Interviewer: How does an antibody hold on to a surface made mostly of charged and polar side chains, with only a little grease among them? That is the problem posed by this target, an XRE-family helix-turn-helix DNA-binding transcriptional regulator from Sediminibacillus, possibly one domain of a longer protein.

The target: MITVAYQSRDVYFLKTFGSRLRQYRLHQRMTQEELAELAGFSRSYYTEIETGKRNISLLNIRRLAEALDIPVKDLFDFPFE

The starting antibody, heavy then light variable domain: VH: EVQLVESGGGLVQPGGSLRLSCAASEFNIDEYEMSWVRQAPGKGLEWVSVIYDNDSTNYADSVKGRFTISRDSSKNTLYLQMNSLRAEDTAVYYCARTDVKEQEEYWGQGTLVTVSS VL: DIQMTQPPSPLFASVGDRVTITCRASQSIRIRLAWYQQKPGKAPKLLIYKASTLASGVPSRFSGSGSETEFTLTISSLQPDDFATYYCQQYYSLSDTFGQGTKVEIK

Structure prediction before any mutation:
Amino acid sequence: MITVAYQSRDVYFLKTFGSRLRQYRLHQRMTQEELAELAGFSRSYYTEIETGKRNISLLNIRRLAEALDIPVKDLFDFPFE
Amino acid sequence: EVQLVESGGGLVQPGGSLRLSCAASEFNIDEYEMSWVRQAPGKGLEWVSVIYDNDSTNYADSVKGRFTISRDSSKNTLYLQMNSLRAEDTAVYYCARTDVKEQEEYWGQGTLVTVSS
Amino acid sequence: DIQMTQPPSPLFASVGDRVTITCRASQSIRIRLAWYQQKPGKAPKLLIYKASTLASGVPSRFSGSGSETEFTLTISSLQPDDFATYYCQQYYSLSDTFGQGTKVEIK
């Protein structure tokens, strides 16, 4: 019996995205609670995104960019190959 | 109390190298955004570099490729490695910690770097 | 980089005056603006963040206003302790930038 959740490149991508999100949040002087509230998420759901433990929808990514008041593309300005 | 103490400044010739240190006390340097900000004599503030609690970094264009921010968790110390120094790098260098939860900042008292022939 | 412009220094004032310092951004930074106070030989001190929110321990005579590209720091009644240089700083981009500073001097 074999269980496969994510490949190593998928884990890397999710963690790198979470790291980029964390950079913007901290730089803009926001707590996880503040950004989660602005984006319409629970704090725990948000924390899982930042730590790379949750794959989120495209619309939720847009909500994050809107809450940070940045272009969506800036959340992906990192190498992911 | 939270304290940040910069050291390693001094006189250096153009093209030389210098490493600044910022010793932290009463908090774990790995848990906070840490920055270097400089101020040339008689001039204003200029942001230099930041390291985040996940080890990602960013640099001002004027120092990119020449300066490297890093930290040593075992010594609870932030570093700024400065290479290919130029006269315009002459400044007092401050390290700073941002506390987003309390909306507070802690700054050291600075260390002077003079780049001169 | 986003350029931050402050009016030329110095700005002369007397104790008790209402002092207004302006700061202009080269592009919209929304409300991602901080104000710092610095006295000679000392490190800068955070006064205001989010354009209008006072930092902990900052006297209520300080206030900030503005958004997008135009921002103002106001000292409602200048005190002797307030003679200093004031910097605005944008933190909208990951590459912070400061204004050149506005020095408030006596008289």

Designer: The site offers arginines at R22 and R29, polar chains at S19, Q23, H27 and Q28, and acids at E34 and D69. L26 is the main greasy spot. Residues without a prefix belong to the target; H: and L: mark the antibody's chains, each numbered straight through from its first residue. Every structure and binding effect we discuss is a model prediction, not an experimental finding, and whether any of these antibodies really binds is unknown.

In the starting model, H:D53 and H:E105 pair with R22 and R29, while L:K50 pairs with E34 and L:R30 with D69. H:V100 packs against L26 and its neighbors, and H:Y52 both packs and hydrogen-bonds.

Interviewer: Start with L:D96S, at the end of light-chain CDR3. Does it bring about stronger binding than the current lead, which is the starting design?

Designer: No; predicted binding is about the same, and the starting design stays the lead. L:D96 hydrogen-bonds to H27, whereas serine hardly reaches it. That bond probably contributes little on its own here.

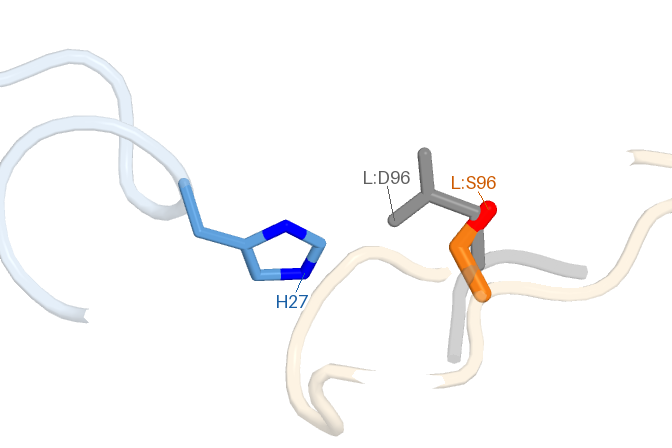
L:D96S beside target H27, with the old side chain in gray, the new one in orange and the target in blue. Here and below, any dashes link polar atoms that lie close in one sampled model; only those that persist from model to model count as bonds in the text.

Interviewer: Next is H:Y52L, in heavy-chain CDR2. Could you give me your verdict: a help, a hindrance, or neither?

Designer: A hindrance, by prediction, so the lead is unchanged. H:Y52 packs on Q23 and L26 and hydrogen-bonds to H27. The mutant's pose is too uncertain to read its contacts, but leucine has no hydroxyl to replace that hydrogen bond, which may be part of the cost.

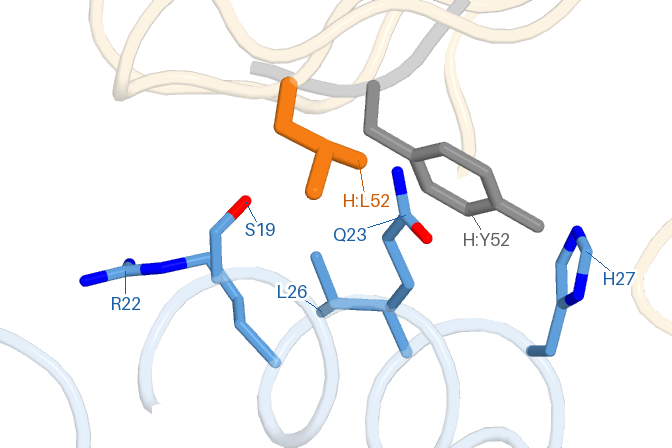
H:Y52L with target residues S19, R22, Q23, L26 and H27.

Interviewer: Now a pair in the light chain: L:R32K in CDR1 and L:Y91W in CDR3. What would you expect them to do to the strength of binding?

Designer: Probably weaken it; the lead stays put. L:R32 hydrogen-bonds to and packs on Q28, and L:Y91 lies against H27, Q28 and R29. The model gives no dependable placement for either replacement, so the contacts don't explain the loss or divide it between the two.

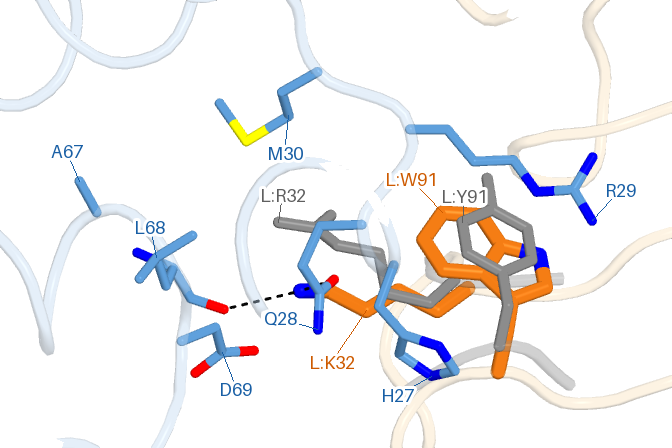
L:Y91W and L:R32K with target residues H27, Q28, R29, M30, A67, L68 and D69.

Interviewer: Take H:S56Y in heavy CDR2 together with L:L94Q in light CDR3. Is binding stronger than the current lead's?

Designer: Yes, stronger binding is predicted, and this mutant becomes the current lead. H:S56 hydrogen-bonds to and packs on Q23; tyrosine gives up the bond but packs on both R20 and Q23. L:Q94 keeps the leucine's packing on Y24 and H27 and adds a hydrogen bond to Q23. Tyrosine's larger surface may help, though the two mutations are never separated. Some contacts go too, including H:Y52's packing on L26.

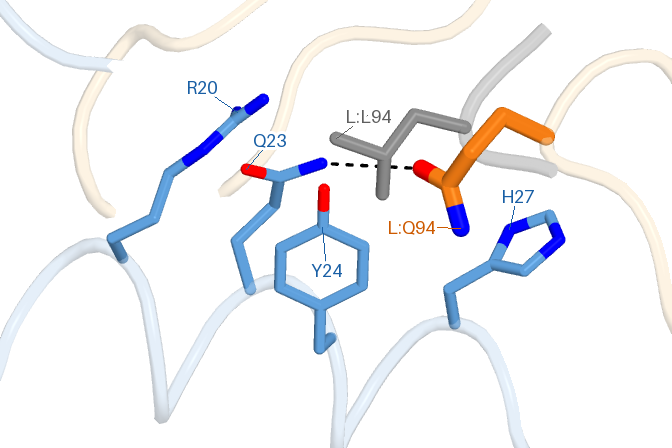
L:L94Q with target residues R20, Q23, Y24 and H27.

Interviewer: Four mutations on that lead: H:E33D in CDR1, H:N54R in CDR2, H:V100F in CDR3 and L:S93T in light CDR3. A help, a hindrance, or neither?

Designer: A hindrance, according to the model, and the lead holds. H:N54 makes two hydrogen bonds to S19, one of them to its backbone; arginine there makes only loose contacts. Phenylalanine at H:100 keeps R29 but loses L26, M30 and T31. L:S93's backbone hydrogen bond to H27 disappears, and H:33 has little contact either way. The lost bonds at S19 may matter, but no single mutation can be blamed.

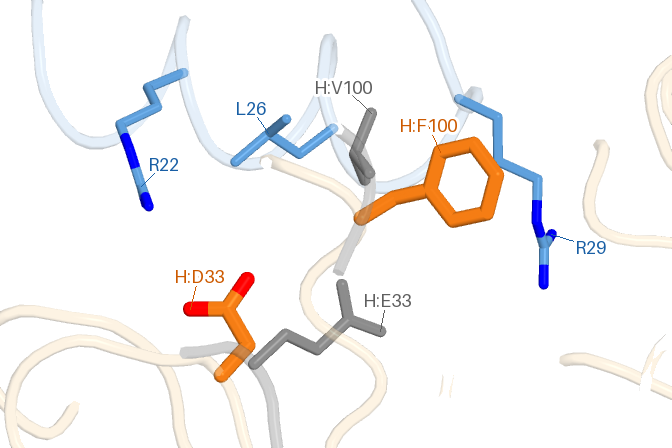
H:V100F and H:E33D with target residues R22, L26 and R29, the old binder laid onto the new pose.

Interviewer: Another four: H:Y52F and H:N54D in CDR2, H:V100F in CDR3, and L:R32Y in light CDR1. What would you expect?

Designer: Probably much weaker binding, so the lead doesn't change. The originals touch Q23 and H27 from H:52, S19 from H:54, the L26-to-T31 stretch from H:100, and Q28 and the L68 backbone from L:32. No replacement has a trustworthy position, so the reason stays open.

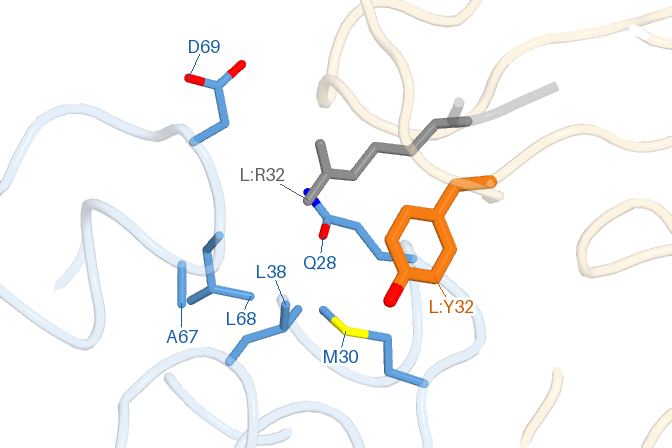
L:R32Y with target residues Q28, M30, L38, A67, L68 and D69.

Interviewer: H:K101D in heavy CDR3 and L:S93D in light CDR3 both bring in an acid. Does binding improve on the current lead's?

Designer: No; the prediction is roughly level, and the lead is kept. H:101 hardly meets T31 before or after. L:93 holds H27 through its backbone, which probably explains why the new side chain leaves that hydrogen bond intact. Nearby, L:Y91 loses its packing on H27 and L:Q94 its bond to Q23, while H:N54 gains one to Q23. The contacts don't show why this evens out.

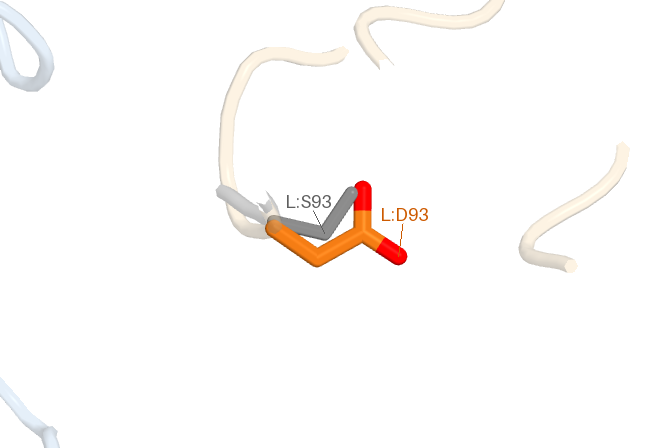
L:S93D, with no target residue close enough to be drawn.

Interviewer: Next come H:D53S and H:N54R in heavy CDR2, with L:Y91F and L:D96T in light CDR3. Your verdict?

Designer: A hindrance is predicted, and the lead stands. Serine has no charge with which to keep H:D53's salt bridge to R22. H:R54 swaps the hydrogen bonds to S19 for packing on K15 and S19, and L:T96 loses the bond to H27. L:F91 keeps all the listed contacts of the tyrosine, but the bundle cannot show whether that mutation is harmless.

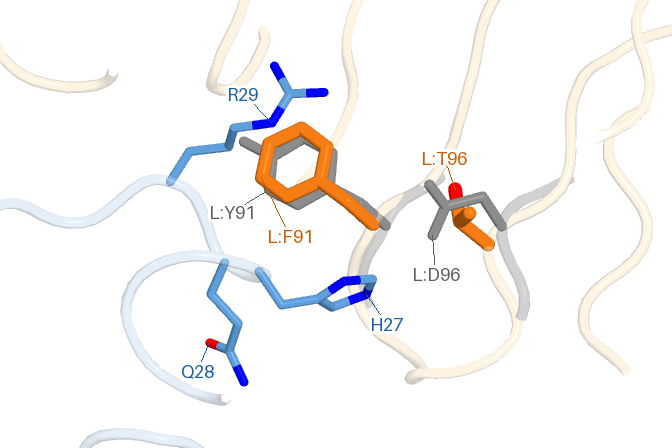
L:Y91F and L:D96T with target residues H27, Q28 and R29.

Interviewer: What of H:Y56V in heavy CDR2 with L:Y91N in light CDR3?

Designer: Expect much weaker binding; the lead is retained. H:Y56 packs on R20 and Q23, and valine barely meets them. L:Y91 packs across H27, Q28 and R29; asparagine keeps only a hydrogen bond to the H27 backbone. Both mutations replace a broad aromatic ring with something small, a likely reason for the drop, though their shares are unknown.

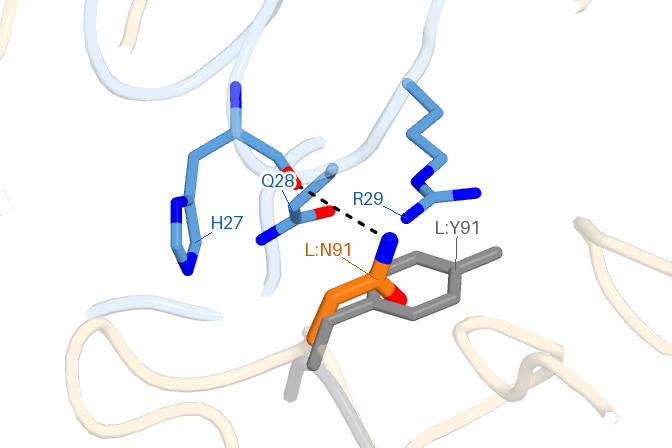
L:Y91N with target residues H27, Q28 and R29.

Interviewer: H:Y52S is a single mutation in heavy CDR2. Does it strengthen binding?

Designer: No, predicted binding falls sharply, and the lead remains. Tyrosine packs on Q23 and H27 and hydrogen-bonds to H27; serine keeps only the packing on Q23. H:V100 also loses L26. With nothing else mutated, the loss traces to this position, probably because serine is too small to replace the ring.

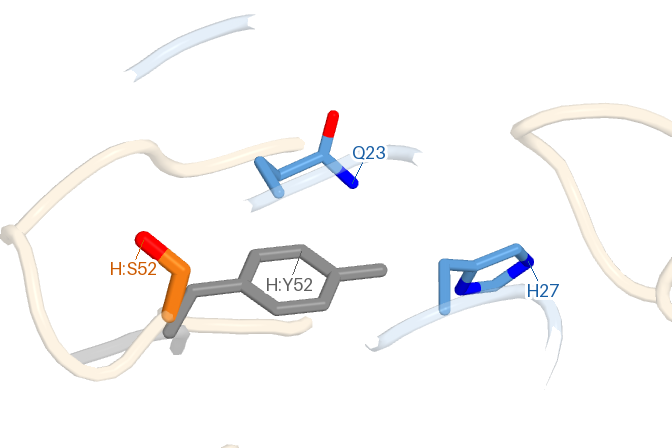
H:Y52S with target residues Q23 and H27.

Interviewer: Four more: H:N54Y in CDR2, H:K101T in CDR3, L:R30S in light CDR1 and L:D96N in light CDR3. Help, hindrance, or neither?

Designer: A hindrance, the model suggests, leaving the lead as it is. H:Y54 packs on T16 and P79 instead of bonding to S19. H:T101 gains packing on R29 and M30, but uncharged L:S30 cannot keep the salt bridge to D69, and L:N96 loses its bond to H27. Heavy CDR1 picks up new contacts while H:D53 loses its salt bridge to R22. The lost charge pairs may outweigh the gains, but the bundle hides each mutation's share.

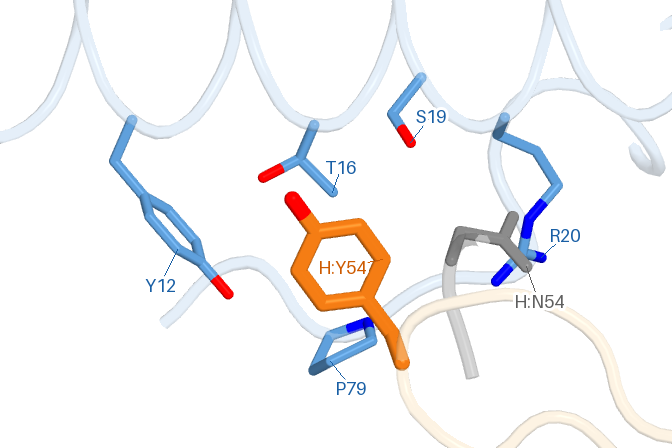
H:N54Y with target residues Y12, T16, S19, R20 and P79, the old binder laid onto the new pose.

Interviewer: H:E33V, alone, in heavy CDR1. What should it do to binding?

Designer: Probably strengthen it by a large margin, making this mutant the current lead. H:E33 barely meets L26 and H27, while valine packs on L26. A nonpolar side chain likely suits that leucine better than a charged one. H:Y52 also regains packing on L26, and H:Q103 hydrogen-bonds to the R29 backbone.

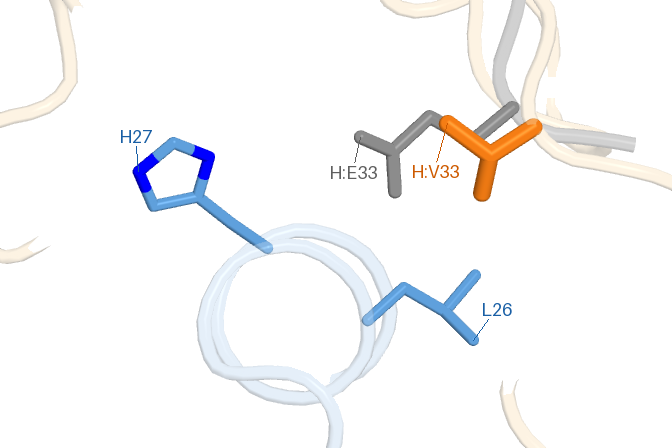
H:E33V with target residues L26 and H27.

Interviewer: On that lead, H:Y56H in CDR2 joins H:V100Q in CDR3. Is the result stronger?

Designer: No, much weaker binding is predicted, so the lead is untouched. Histidine hydrogen-bonds to R20 and still packs on R20 and Q23, but loses S19. H:V100 packs on L26, R29 and M30; glutamine keeps only R29, perhaps because its polar end fits poorly beside L26. H:Y52 and H:Q103 lose contacts as well. The two mutations can't be told apart.

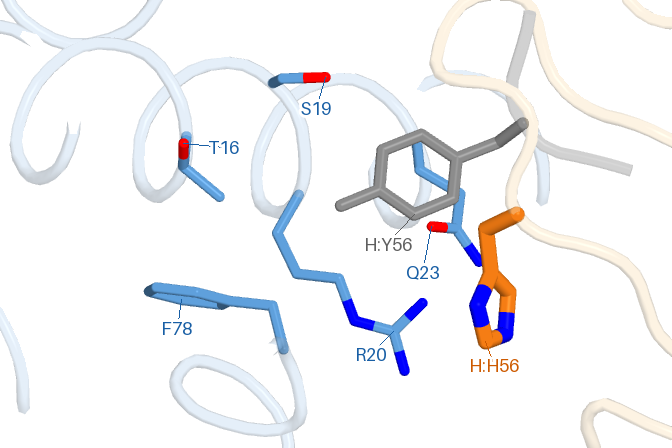
H:Y56H with target residues T16, S19, R20, Q23 and F78.

Interviewer: Now H:Y52F in CDR2, H:V100I and H:E105L in CDR3, and L:S93R in light CDR3. Your verdict?

Designer: A serious hindrance, by prediction; the lead survives. H:F52 keeps the packing but loses the hydrogen bonds to Q23 and H27, and H:I100 matches valine's contacts. Leucine at H:105 cannot hold the salt bridge to R29, a plausible cost. L:R93 gains contacts with D69, I70 and P71, but its backbone now bonds to Q28 rather than H27. Which mutation does the damage is unresolved.

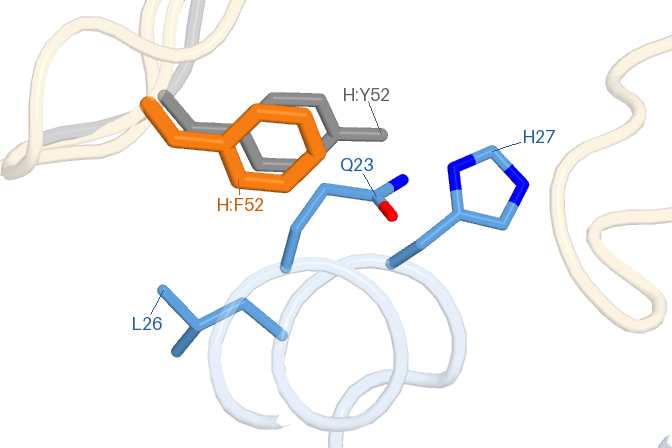
H:Y52F with target residues Q23, L26 and H27.

Interviewer: H:Y56L in heavy CDR2 comes with L:R30N in light CDR1 and L:Y92H and L:Q94L in light CDR3. What would you expect?

Designer: Probably stronger binding, and this mutant takes over as the current lead. H:L56 keeps S19 and Q23 but drops R20. L:N30 trades the salt bridge to D69 for a hydrogen bond. L:H92 still packs on D69, with its side chain bonding to the D69 backbone and its own backbone to Q28. L:L94 packs on Q23, Y24 and H27. The extra nonpolar cover near Q23 may help, but credit belongs to the set.

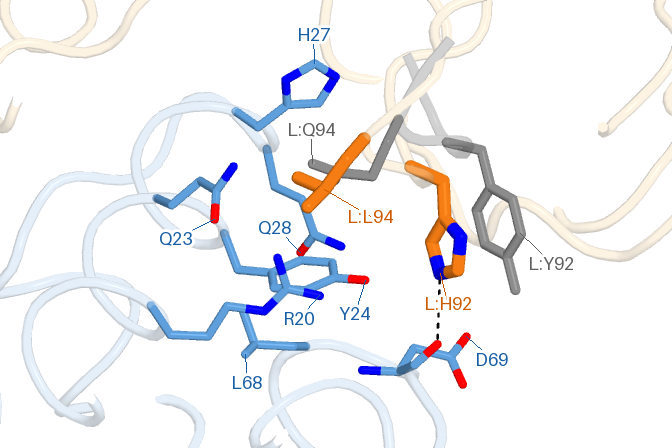
L:Q94L and L:Y92H with target residues R20, Q23, Y24, H27, Q28, L68 and D69.

Interviewer: H:Y52G and H:N54S both trim heavy CDR2. Does that bring stronger binding?

Designer: No, binding is predicted to weaken greatly, and the lead carries on. Glycine has no side chain with which to replace tyrosine's packing on Q23 and H27 or its bond to H27, a likely source of loss. H:S54 only grazes S19, where asparagine hydrogen-bonds to the backbone. The pair leaves their separate costs unknown.

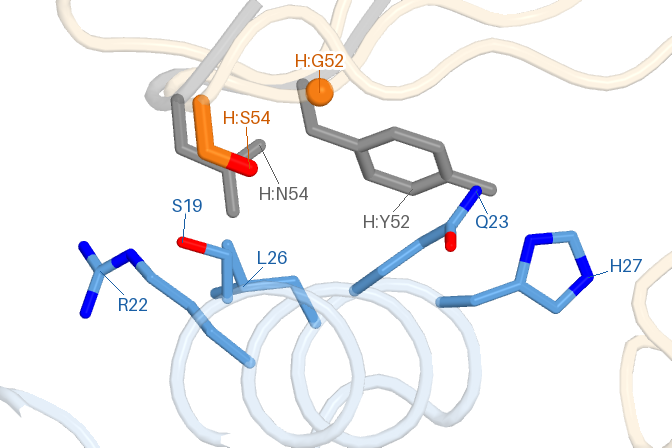
H:Y52G and H:N54S with target residues S19, R22, Q23, L26 and H27.

Interviewer: H:N54D in heavy CDR2, with L:D96N in light CDR3: a help, a hindrance, or neither?

Designer: A hindrance, in the model's view, so the lead persists. H:D54 loses the hydrogen bond to the S19 backbone and only brushes S19 and R22. L:N96 loses the bond to H27. Those two missing bonds may account for the drop, though not for how it divides.

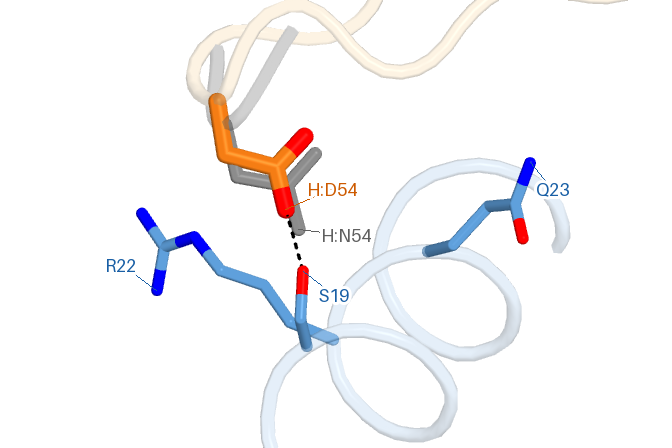
H:N54D with target residues S19, R22 and Q23.

Interviewer: And L:R32Y by itself, in light CDR1?

Designer: Probably nothing much; predicted binding is about level, and the lead is not replaced. Arginine hydrogen-bonds to Q28 and to the backbones of A67 and L68. Tyrosine loses those bonds but still packs on Q28, and L:H92 gains a hydrogen bond to D69. The retained packing may be enough to offset the loss.

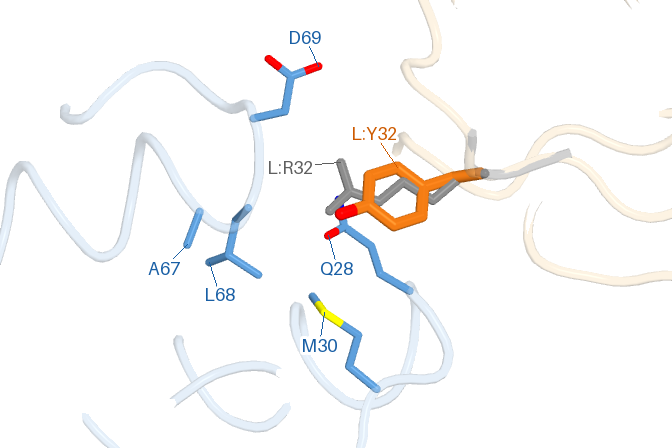
L:R32Y with target residues Q28, M30, A67, L68 and D69.

Interviewer: So which design finishes as the overall best?

Designer: The mutant carrying H:Y56L, L:R30N, L:Y92H and L:Q94L on top of H:E33V. It is predicted to bind much more strongly than the starting design. L:94 is back to its original leucine, so the net changes are H:E33V, H:S56L, L:R30N and L:Y92H.

The final design: VH: EVQLVESGGGLVQPGGSLRLSCAASEFNIDEYVMSWVRQAPGKGLEWVSVIYDNDLTNYADSVKGRFTISRDSSKNTLYLQMNSLRAEDTAVYYCARTDVKEQEEYWGQGTLVTVSS VL: DIQMTQPPSPLFASVGDRVTITCRASQSINIRLAWYQQKPGKAPKLLIYKASTLASGVPSRFSGSGSETEFTLTISSLQPDDFATYYCQQYHSLSDTFGQGTKVEIK

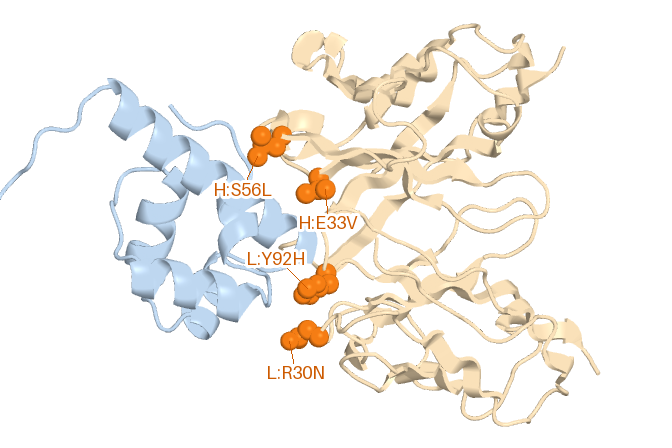
The whole final complex, with the target in pale blue, the binder in pale orange, and side chains that differ from the start as orange spheres.

Interviewer: What, then, does this target want from a binder?

Designer: The predictions favor a nonpolar side chain facing L26. H:E33V is the clearest gain because it stands alone. H:V100 serves the same area, and every mutant that alters it ranks lower, though always with other mutations alongside.

They also favor keeping tyrosine at H:52, against Q23 and H27. Leucine and serine each lose on their own, and the mutants containing phenylalanine or glycine lose too. At H:56, tyrosine and leucine both appear in improved mutants, while valine and histidine appear in much weaker ones. Good packing on Q23 seems useful but isn't sufficient, since histidine has it too.

For the charged and polar groups, the sensible course is to keep acids at H:53 and H:105 facing R22 and R29, and asparagine at H:54 beside S19. Each mutant that changes one of these ranks lower, but none tests the position alone. L:K50 opposite E34 is never varied, so its value is only inferred from charge.

On the light chain, L:Y91 looks worth keeping for its packing on H27, Q28 and R29, again with bundled evidence. Near D69, asparagine at L:30 and histidine at L:92 are compatible with the best design, so a full salt bridge there doesn't seem essential. L:94 accepts leucine or glutamine within improved mutants. L:R32 can become tyrosine at little predicted cost, and L:D96 tolerated serine in the starting design.

What to avoid, then, is a charge facing L26, a small side chain at H:52, or giving up several polar contacts at once.